# A minibinder against the methionyl-tRNA synthetase beta subunit

This site posed a mixed chemical problem: an exposed strand edge and the end of a short helix offered backbone hydrogen bonds, amid acidic, basic and a few nonpolar side chains. The target was the beta subunit of methionyl-tRNA synthetase from the Microgenomates group, possibly a single domain of it.

Target sequence: MDTVTFQEFQKLNIRVGTIKHVSLPEGSEKLYRLKVDCGEEWGVRIVFAGIKNFYSQEELMGKQIVVLVNLASKKFFNEESGGMLLAADEDGRPIFLQPEKPVKNGVKVR

Starting minibinder, 89 residues: STREEEEEAAFAELRAEFNREAAAVLASFSPEELARLSNPTLEAKFNEIGARVYARYAGRFAEGGRPVVRVRRDAQGKVLLTIGLVEDR

Folding the sequences together gives this model.
């Protein structure tokens, strides 16, 4: 098993954000397009997540989630992703990681 | 850039209006009533308010969008309201 140093871990910019907008990109079967409010410093991030089969749009709206905001960008539907949400993968079912209690958007996860 | 910026500005105005109306309605409940009401029951009430406020902004957002209000409670049990948009194609 490969290990990581503390300094390697510190390179990850992990923030709490709140889902404020949910849409299904044209032609998408499994990806939602999320606008995630990560606070004033980190802004609103566009996040694509393959979670359509597990969540309705209504139940996603307003959730606080954990976002890696400095992942190298990748294109989905000709749009740059601004981060990746972190979830527990239970046999292919994504269970969101969340703060135990509401926190300010943009709070660092360390 | 321009369309998303315009929608973000419109949504900020909508959220401010919603927050003002919702605060007045929340203040009409006693603490005992708020403790007994479930989050879904409160969400139903505040989603009606959200829909009414959203209608004032008709045409400033993409077609097929609608507001959704989520109710949560902080560590002290205070009701927190978040309004956002969902869109389906």
């Amino acid at each position: 098993m490969d290990t990581v140093t503390f300094q390697e871990f510190q390179k990850l910019n992990i923030r709490v954000g709140t889902i404020k907008h949910v849409s299904l990109p044209e032609g998408s079967e499994k990806l939602y397009r999320l606008k995630v409010d990560c606070g004033e410093e980190w802004g609103v991030r566009i996040v694509f997540a393959g979670i359509k089969n597990f969540y309705s749009q209504e139940e996603l709206m307003g959730k606080q989630i954990v976002v890696l905001v400095n992942l190298a960008s990748k294109k989905f539907f000709n749009e740059e992703s601004g981060g990746m949400l972190l979830a527990a993968d239970e046999d292919g079912r994504p269970i969101f990681l969340q703060p135990e209690k509401p926190v300010k958007n943009g709070v660092k996860v360390r | 850039s321009t369309r998303e910026e315009e929608e973000e500005a419109a949504f900020a105005e909508l959220r401010a209006e919603f927050n003002r109306e919702a605060a007045a309605v929340l203040a009409s409940f006693s603490p005992e009533e708020l403790a007994r009401l479930s989050n879904p029951t409160l969400e139903a009430k505040f989603n009606e308010i959200g829909a009414r406020v959203y209608a004032r902004y008709a045409g400033r957002f993409a077609e097929g969008g609608r507001p959704v209000v989520r109710v949560r409670r902080d560590a002290q049990g205070k009701v927190l309201l978040t309004i956002g948009l969902v869109e389906d194609r």

The binder faced the site with its first helix and two strands. Each round changed the parent sequence, meaning the best design up to that point. All structures and binding outcomes were computational estimates, and none was measured.

## The backbone contacts and the charged flank

Round 1. Our model suggested that R72→M hindered recognition of the target. On the binder's first strand, R72 had donated a hydrogen bond to the backbone of target G62. A methionine side chain cannot do that, which may explain why no reliable complex emerged.

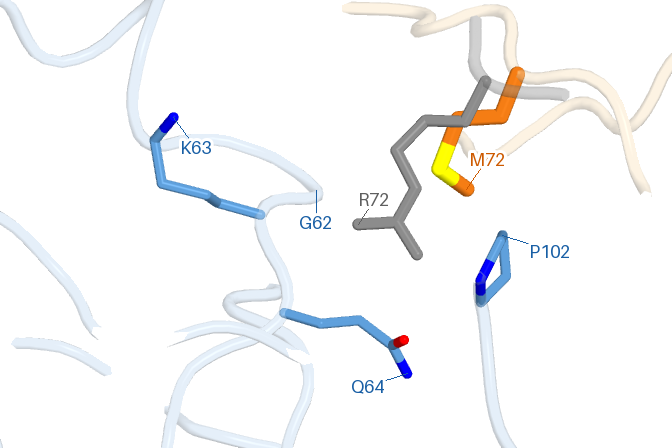
R72→M beside target G62, K63, Q64 and P102, with the old side chain gray, the new one orange and target residues blue. Here and below, any dashes link polar atoms that lie close in one sampled model; the discussion ignores those that don't recur across predictions.

Round 2. Introducing E4→K into the binder decreased its predicted affinity. E4, on the first helix, had formed salt bridges with target R33 and K35, although it lay near target E79. The variant could not be placed with confidence, plausibly because lysine turned those attractions into repulsion.

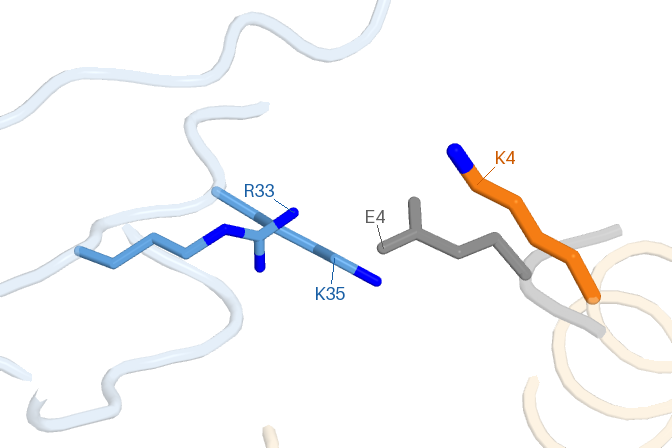
E4→K, laid onto the earlier pose, with target R33 and K35.

Round 3. With I83→V, the binder's modelled hold on the target loosened. I83, on the second strand, had only grazed target M61, yet removing a methyl group left the binding mode uncertain. So faint a contact did not explain the result, and the starting design remained the parent sequence.

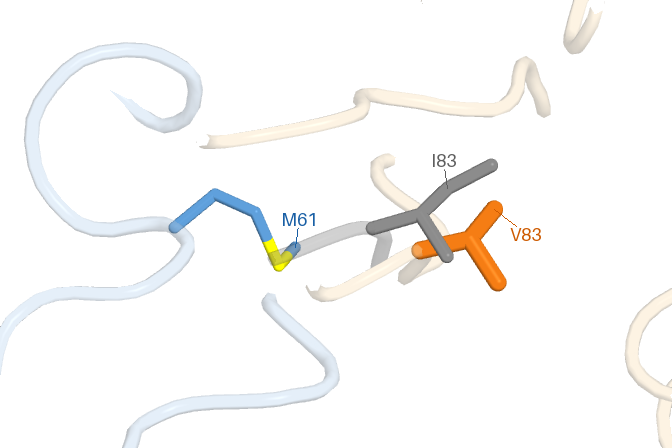
I83→V beside target M61.

Round 4. When G65→D went into the binder, predicted affinity rose sharply. This first-strand glycine had made no lasting contact, whereas aspartate hydrogen-bonded to target H21, a likely source of the gain. Binder F11 also settled against target K20, and binder R70 against target M61. Binder E87 gave up its contacts with target H21, and binder T82 left target G62. D65 was carried forward.

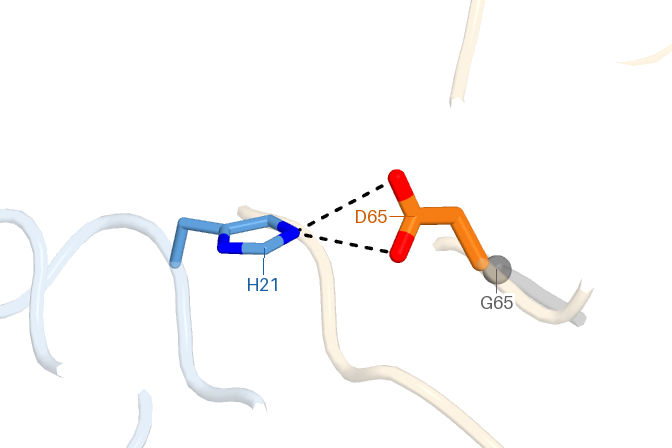
G65→D beside target H21.

## Around the target's short helix

Round 5. The prediction for R72→Y was that, if tested, it should come out behind the parent sequence. In this parent, binder R72 only brushed target G62, Q64 and P102. Tyrosine hydrogen-bonded to the backbone of target M61 and K63 and lay against G62. These added contacts did not explain the decline, though the lost positive charge may have mattered.

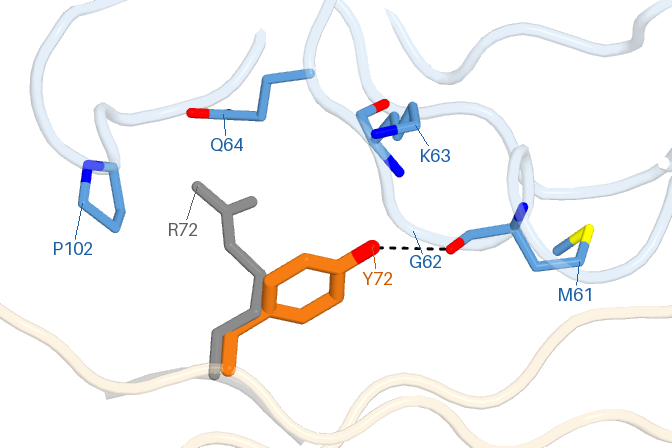
R72→Y with target M61, G62, K63, Q64 and P102.

Round 6. Our model suggested that V68→L enhanced recognition of the target. Valine on the first strand had rested on target M61. Leucine kept that contact and also reached target E58, so its extra length probably filled the space better. Binder E87 gained a hydrogen bond to the backbone of target L24, while binder R66 stopped packing against target E58. L68 was kept.

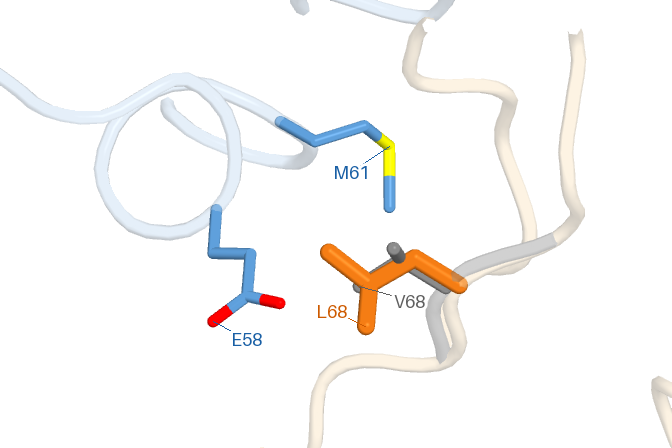
V68→L with target E58 and M61.

## The paired strand and the binder's helix

Round 7. Introducing E7→D, V86→L and E87→L together greatly decreased predicted affinity. Binder E7, on the helix, had only skimmed target K35. On the second strand, V86 had nestled against target Q57 and M61, while E87 paired backbones with target V22, touched S23 and hydrogen-bonded to L24 and Q57. No dependable arrangement was found. Crowding at position 86 or lost polarity at 87 could have contributed, but neither was isolated.

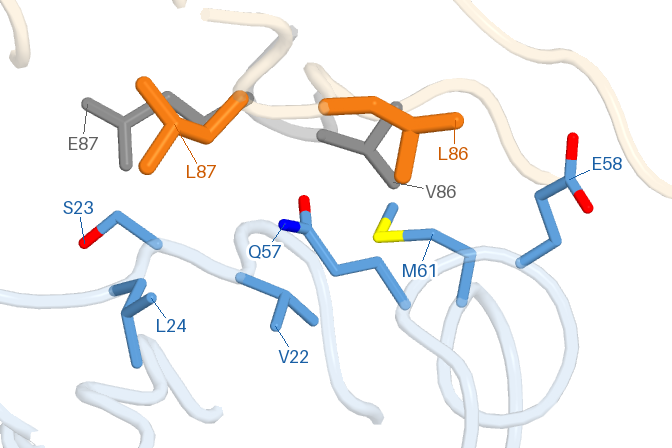
E87→L and V86→L with target V22, S23, L24, Q57, E58 and M61.

Round 8. With E8→D, R72→A and L85→K, the computed hold loosened greatly. Binder E8 had formed salt bridges with target K20 and K35, and binder R72 had made only glancing contacts. Binder L85 had paired its backbone with target K20 and V22 while covering H21. The variant had no trustworthy placement. A lysine near target K20 may have been unfavorable, though any of the replacements could have contributed.

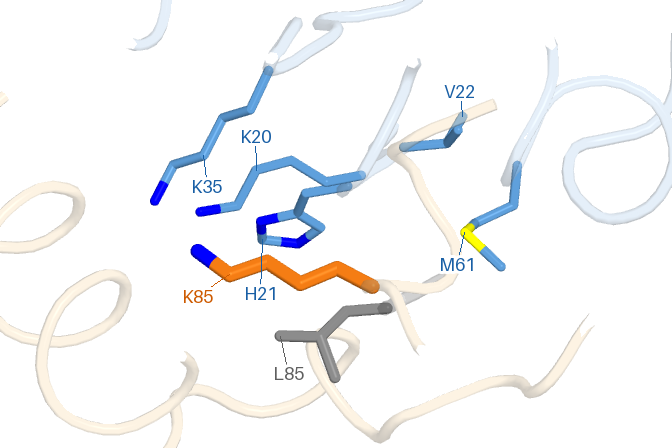
L85→K, laid onto the earlier pose, with target K20, H21, V22, K35 and M61.

Round 9. When E7→W was put into the binder, predicted affinity held about steady. Where glutamate had hardly reached target K35, the indole lay against both H21 and K35. Binder E8 also met target V44 and binder R72 met target P102, but binder E4 came near the like charge of target E79. The added packing brought no clear benefit, and E7 stayed.

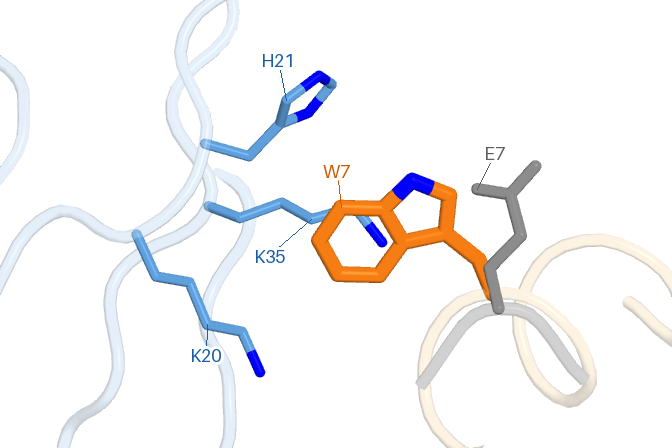
E7→W with target K20, H21 and K35.

Round 10. A variant combining E8→D, R15→E and E87→Q was expected, if tested, to come out ahead of the parent sequence. On the helix, D8 kept the salt bridge to target K35 but lost the one to K20. Binder position 15 switched its salt bridge from target D37 to K20, and binder T82 also came to rest on K20. Binder Q87 preserved the glutamate's contacts, while binder E4 approached target E79.

The acids may have been better distributed between the target's lysines, but no single replacement could take the credit. All three were carried forward.

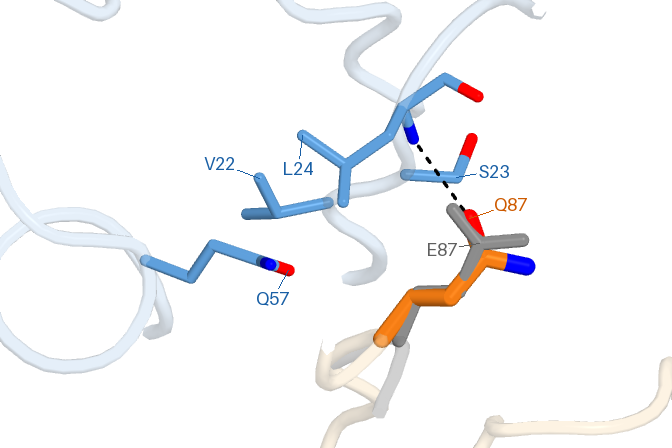
E87→Q with target V22, S23, L24 and Q57.

## The proline loop and the neighboring surface

Round 11. Our model suggested that D74→Y enhanced recognition. Aspartate on the first strand had scarcely met target P102, whereas tyrosine packed against it. Aromatic faces suit proline rings, which probably helped here. Binder E7 gained a salt bridge to target K35, and binder R72 a hydrogen bond to the backbone of target E59, although binder E15 now sat near the acidic target D37. Y74 joined the parent sequence.

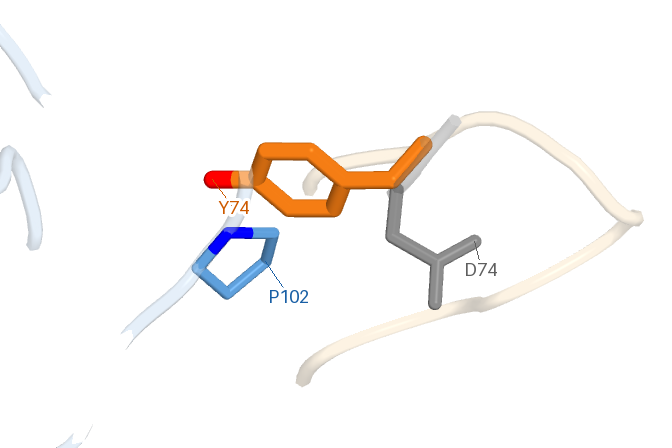
D74→Y beside target P102, with the old binder laid onto the new pose.

Round 12. Introducing V86→I left predicted affinity essentially unchanged. Isoleucine kept valine's contacts with target Q57 and M61 and added E58, while binder R72 lost its bond to the backbone of target E59. The site apparently had room for another methyl group without rewarding it, so V86 was retained.

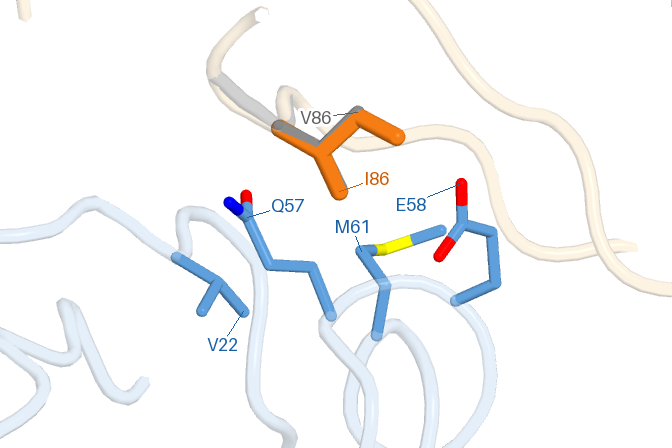
V86→I with target V22, Q57, E58 and M61.

Round 13. With R72→N, the modelled hold loosened. By now binder R72 hydrogen-bonded to the backbone of target E59, M61 and G62 and lay along G62 and K63, despite that lysine's positive charge. Asparagine made no persistent contact, and binder T82 lost touch with target G62. The amide was probably too short to reach the carbonyls at the end of the target's helix.

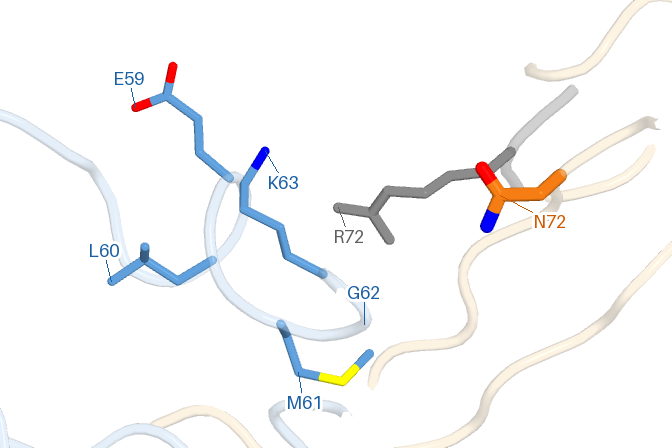
R72→N with target E59, L60, M61, G62 and K63.

## The lysine and histidine on the target's strand

Round 14. When E15→L went into the binder, computed affinity fell. The salt bridge to target K20 vanished, and leucine found no stable partner. Binder E4 lost its packing against target K35, binder E7 its salt bridge there, and binder T82 its contact with target K20. These losses seemingly outweighed any relief from repulsion by target D37.

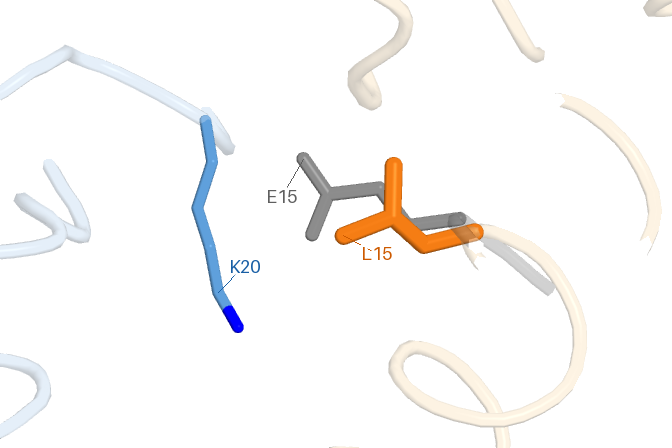
E15→L beside target K20.

Round 15. If tested, D65→L, I83→Y and Q87→T together were expected to finish far behind the parent sequence. Binder L65 touched target H21 without aspartate's hydrogen bond, and binder Y83, like isoleucine, only grazed target K20 and M61. Binder T87 lost the bond to the backbone of target L24 but kept glutamine's other contacts.

On the helix, E7 and F11 disengaged from target K35 and K20, respectively, and E15 moved away from target D37. The missing hydrogen bonds were plausible causes, but their effects could not be separated from the rest.

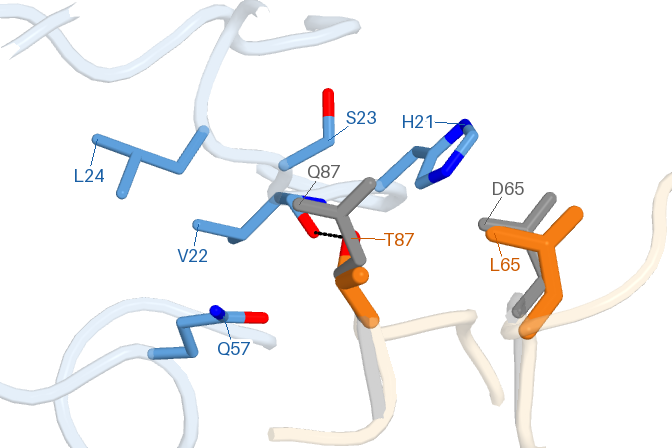
Q87→T and D65→L with target H21, V22, S23, L24 and Q57.

## The arginines of the first strand

Round 16. Our model suggested that R70→K did not appreciably affect recognition. Lysine still lay against target M61 but lacked arginine's hydrogen bond to the backbone of target E58. That bond therefore seemed dispensable when a long, positive side chain remained. The parent sequence kept R70.

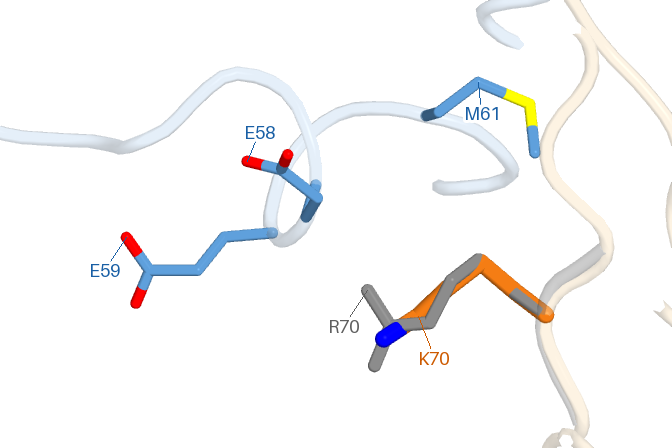
R70→K with target E58, E59 and M61.

Round 17. Introducing R72→M into the current parent sequence greatly decreased predicted affinity. Methionine could not supply arginine's hydrogen bonds to the backbone of target E59, M61 and G62, and no convincing complex formed in the model. The penalty exceeded that of round 1, perhaps because arginine had become more engaged.

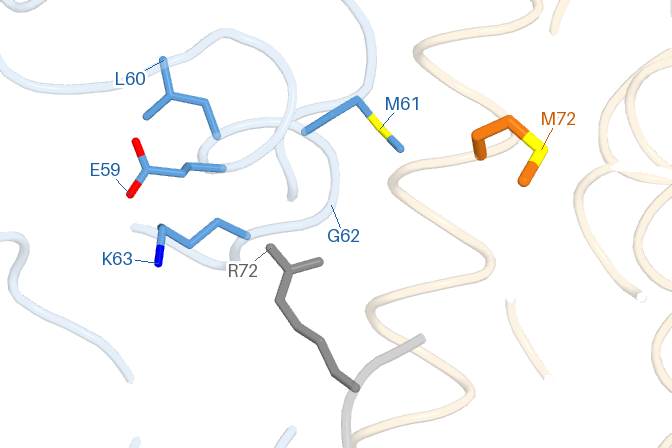
R72→M, laid onto the earlier pose, with target E59, L60, M61, G62 and K63.

## The whole interface

The best design was that of round 11, carrying E8→D, R15→E, G65→D, V68→L, D74→Y and E87→Q. Its predicted binding was far better than that of the start.

Final sequence: STREEEEDAAFAELEAEFNREAAAVLASFSPEELARLSNPTLEAKFNEIGARVYARYAGRFAEGDRPLVRVRRYAQGKVLLTIGLVQDR

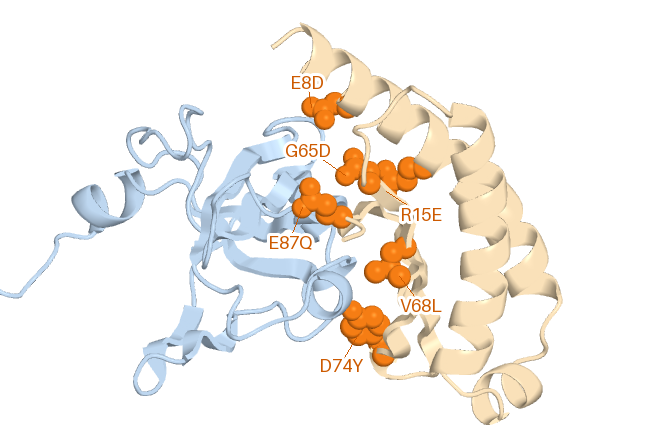
The final complex, with the target pale blue, the binder pale orange and side chains that differ from the start as orange spheres.

The predictions favored a binder whose positions 85 and 87 paired backbones with target K20 and V22. Beside that pairing, they favored aspartate at binder position 65 for target H21, and glutamine or glutamate at 87 to reach the backbone of target L24. Acids at binder positions 4, 8 and 15 complemented target R33, K35 and K20.

Along the binder's strands, the preferred packing came from leucine at 68 and valine or isoleucine at 86 against target M61, and from tyrosine at 74 against target P102. Arginine at binder position 72 outranked every alternative tried, probably by combining reach, charge and hydrogen-bond donors.

The predictions argued against replacing that arginine, reversing the charge at binder position 4, putting leucine at 15 or shortening I83. Lysine at 85 and leucine at 65, 86 or 87 were suspect only as parts of combinations. Extra contacts alone, as with tryptophan at binder position 7, did not ensure better predicted binding.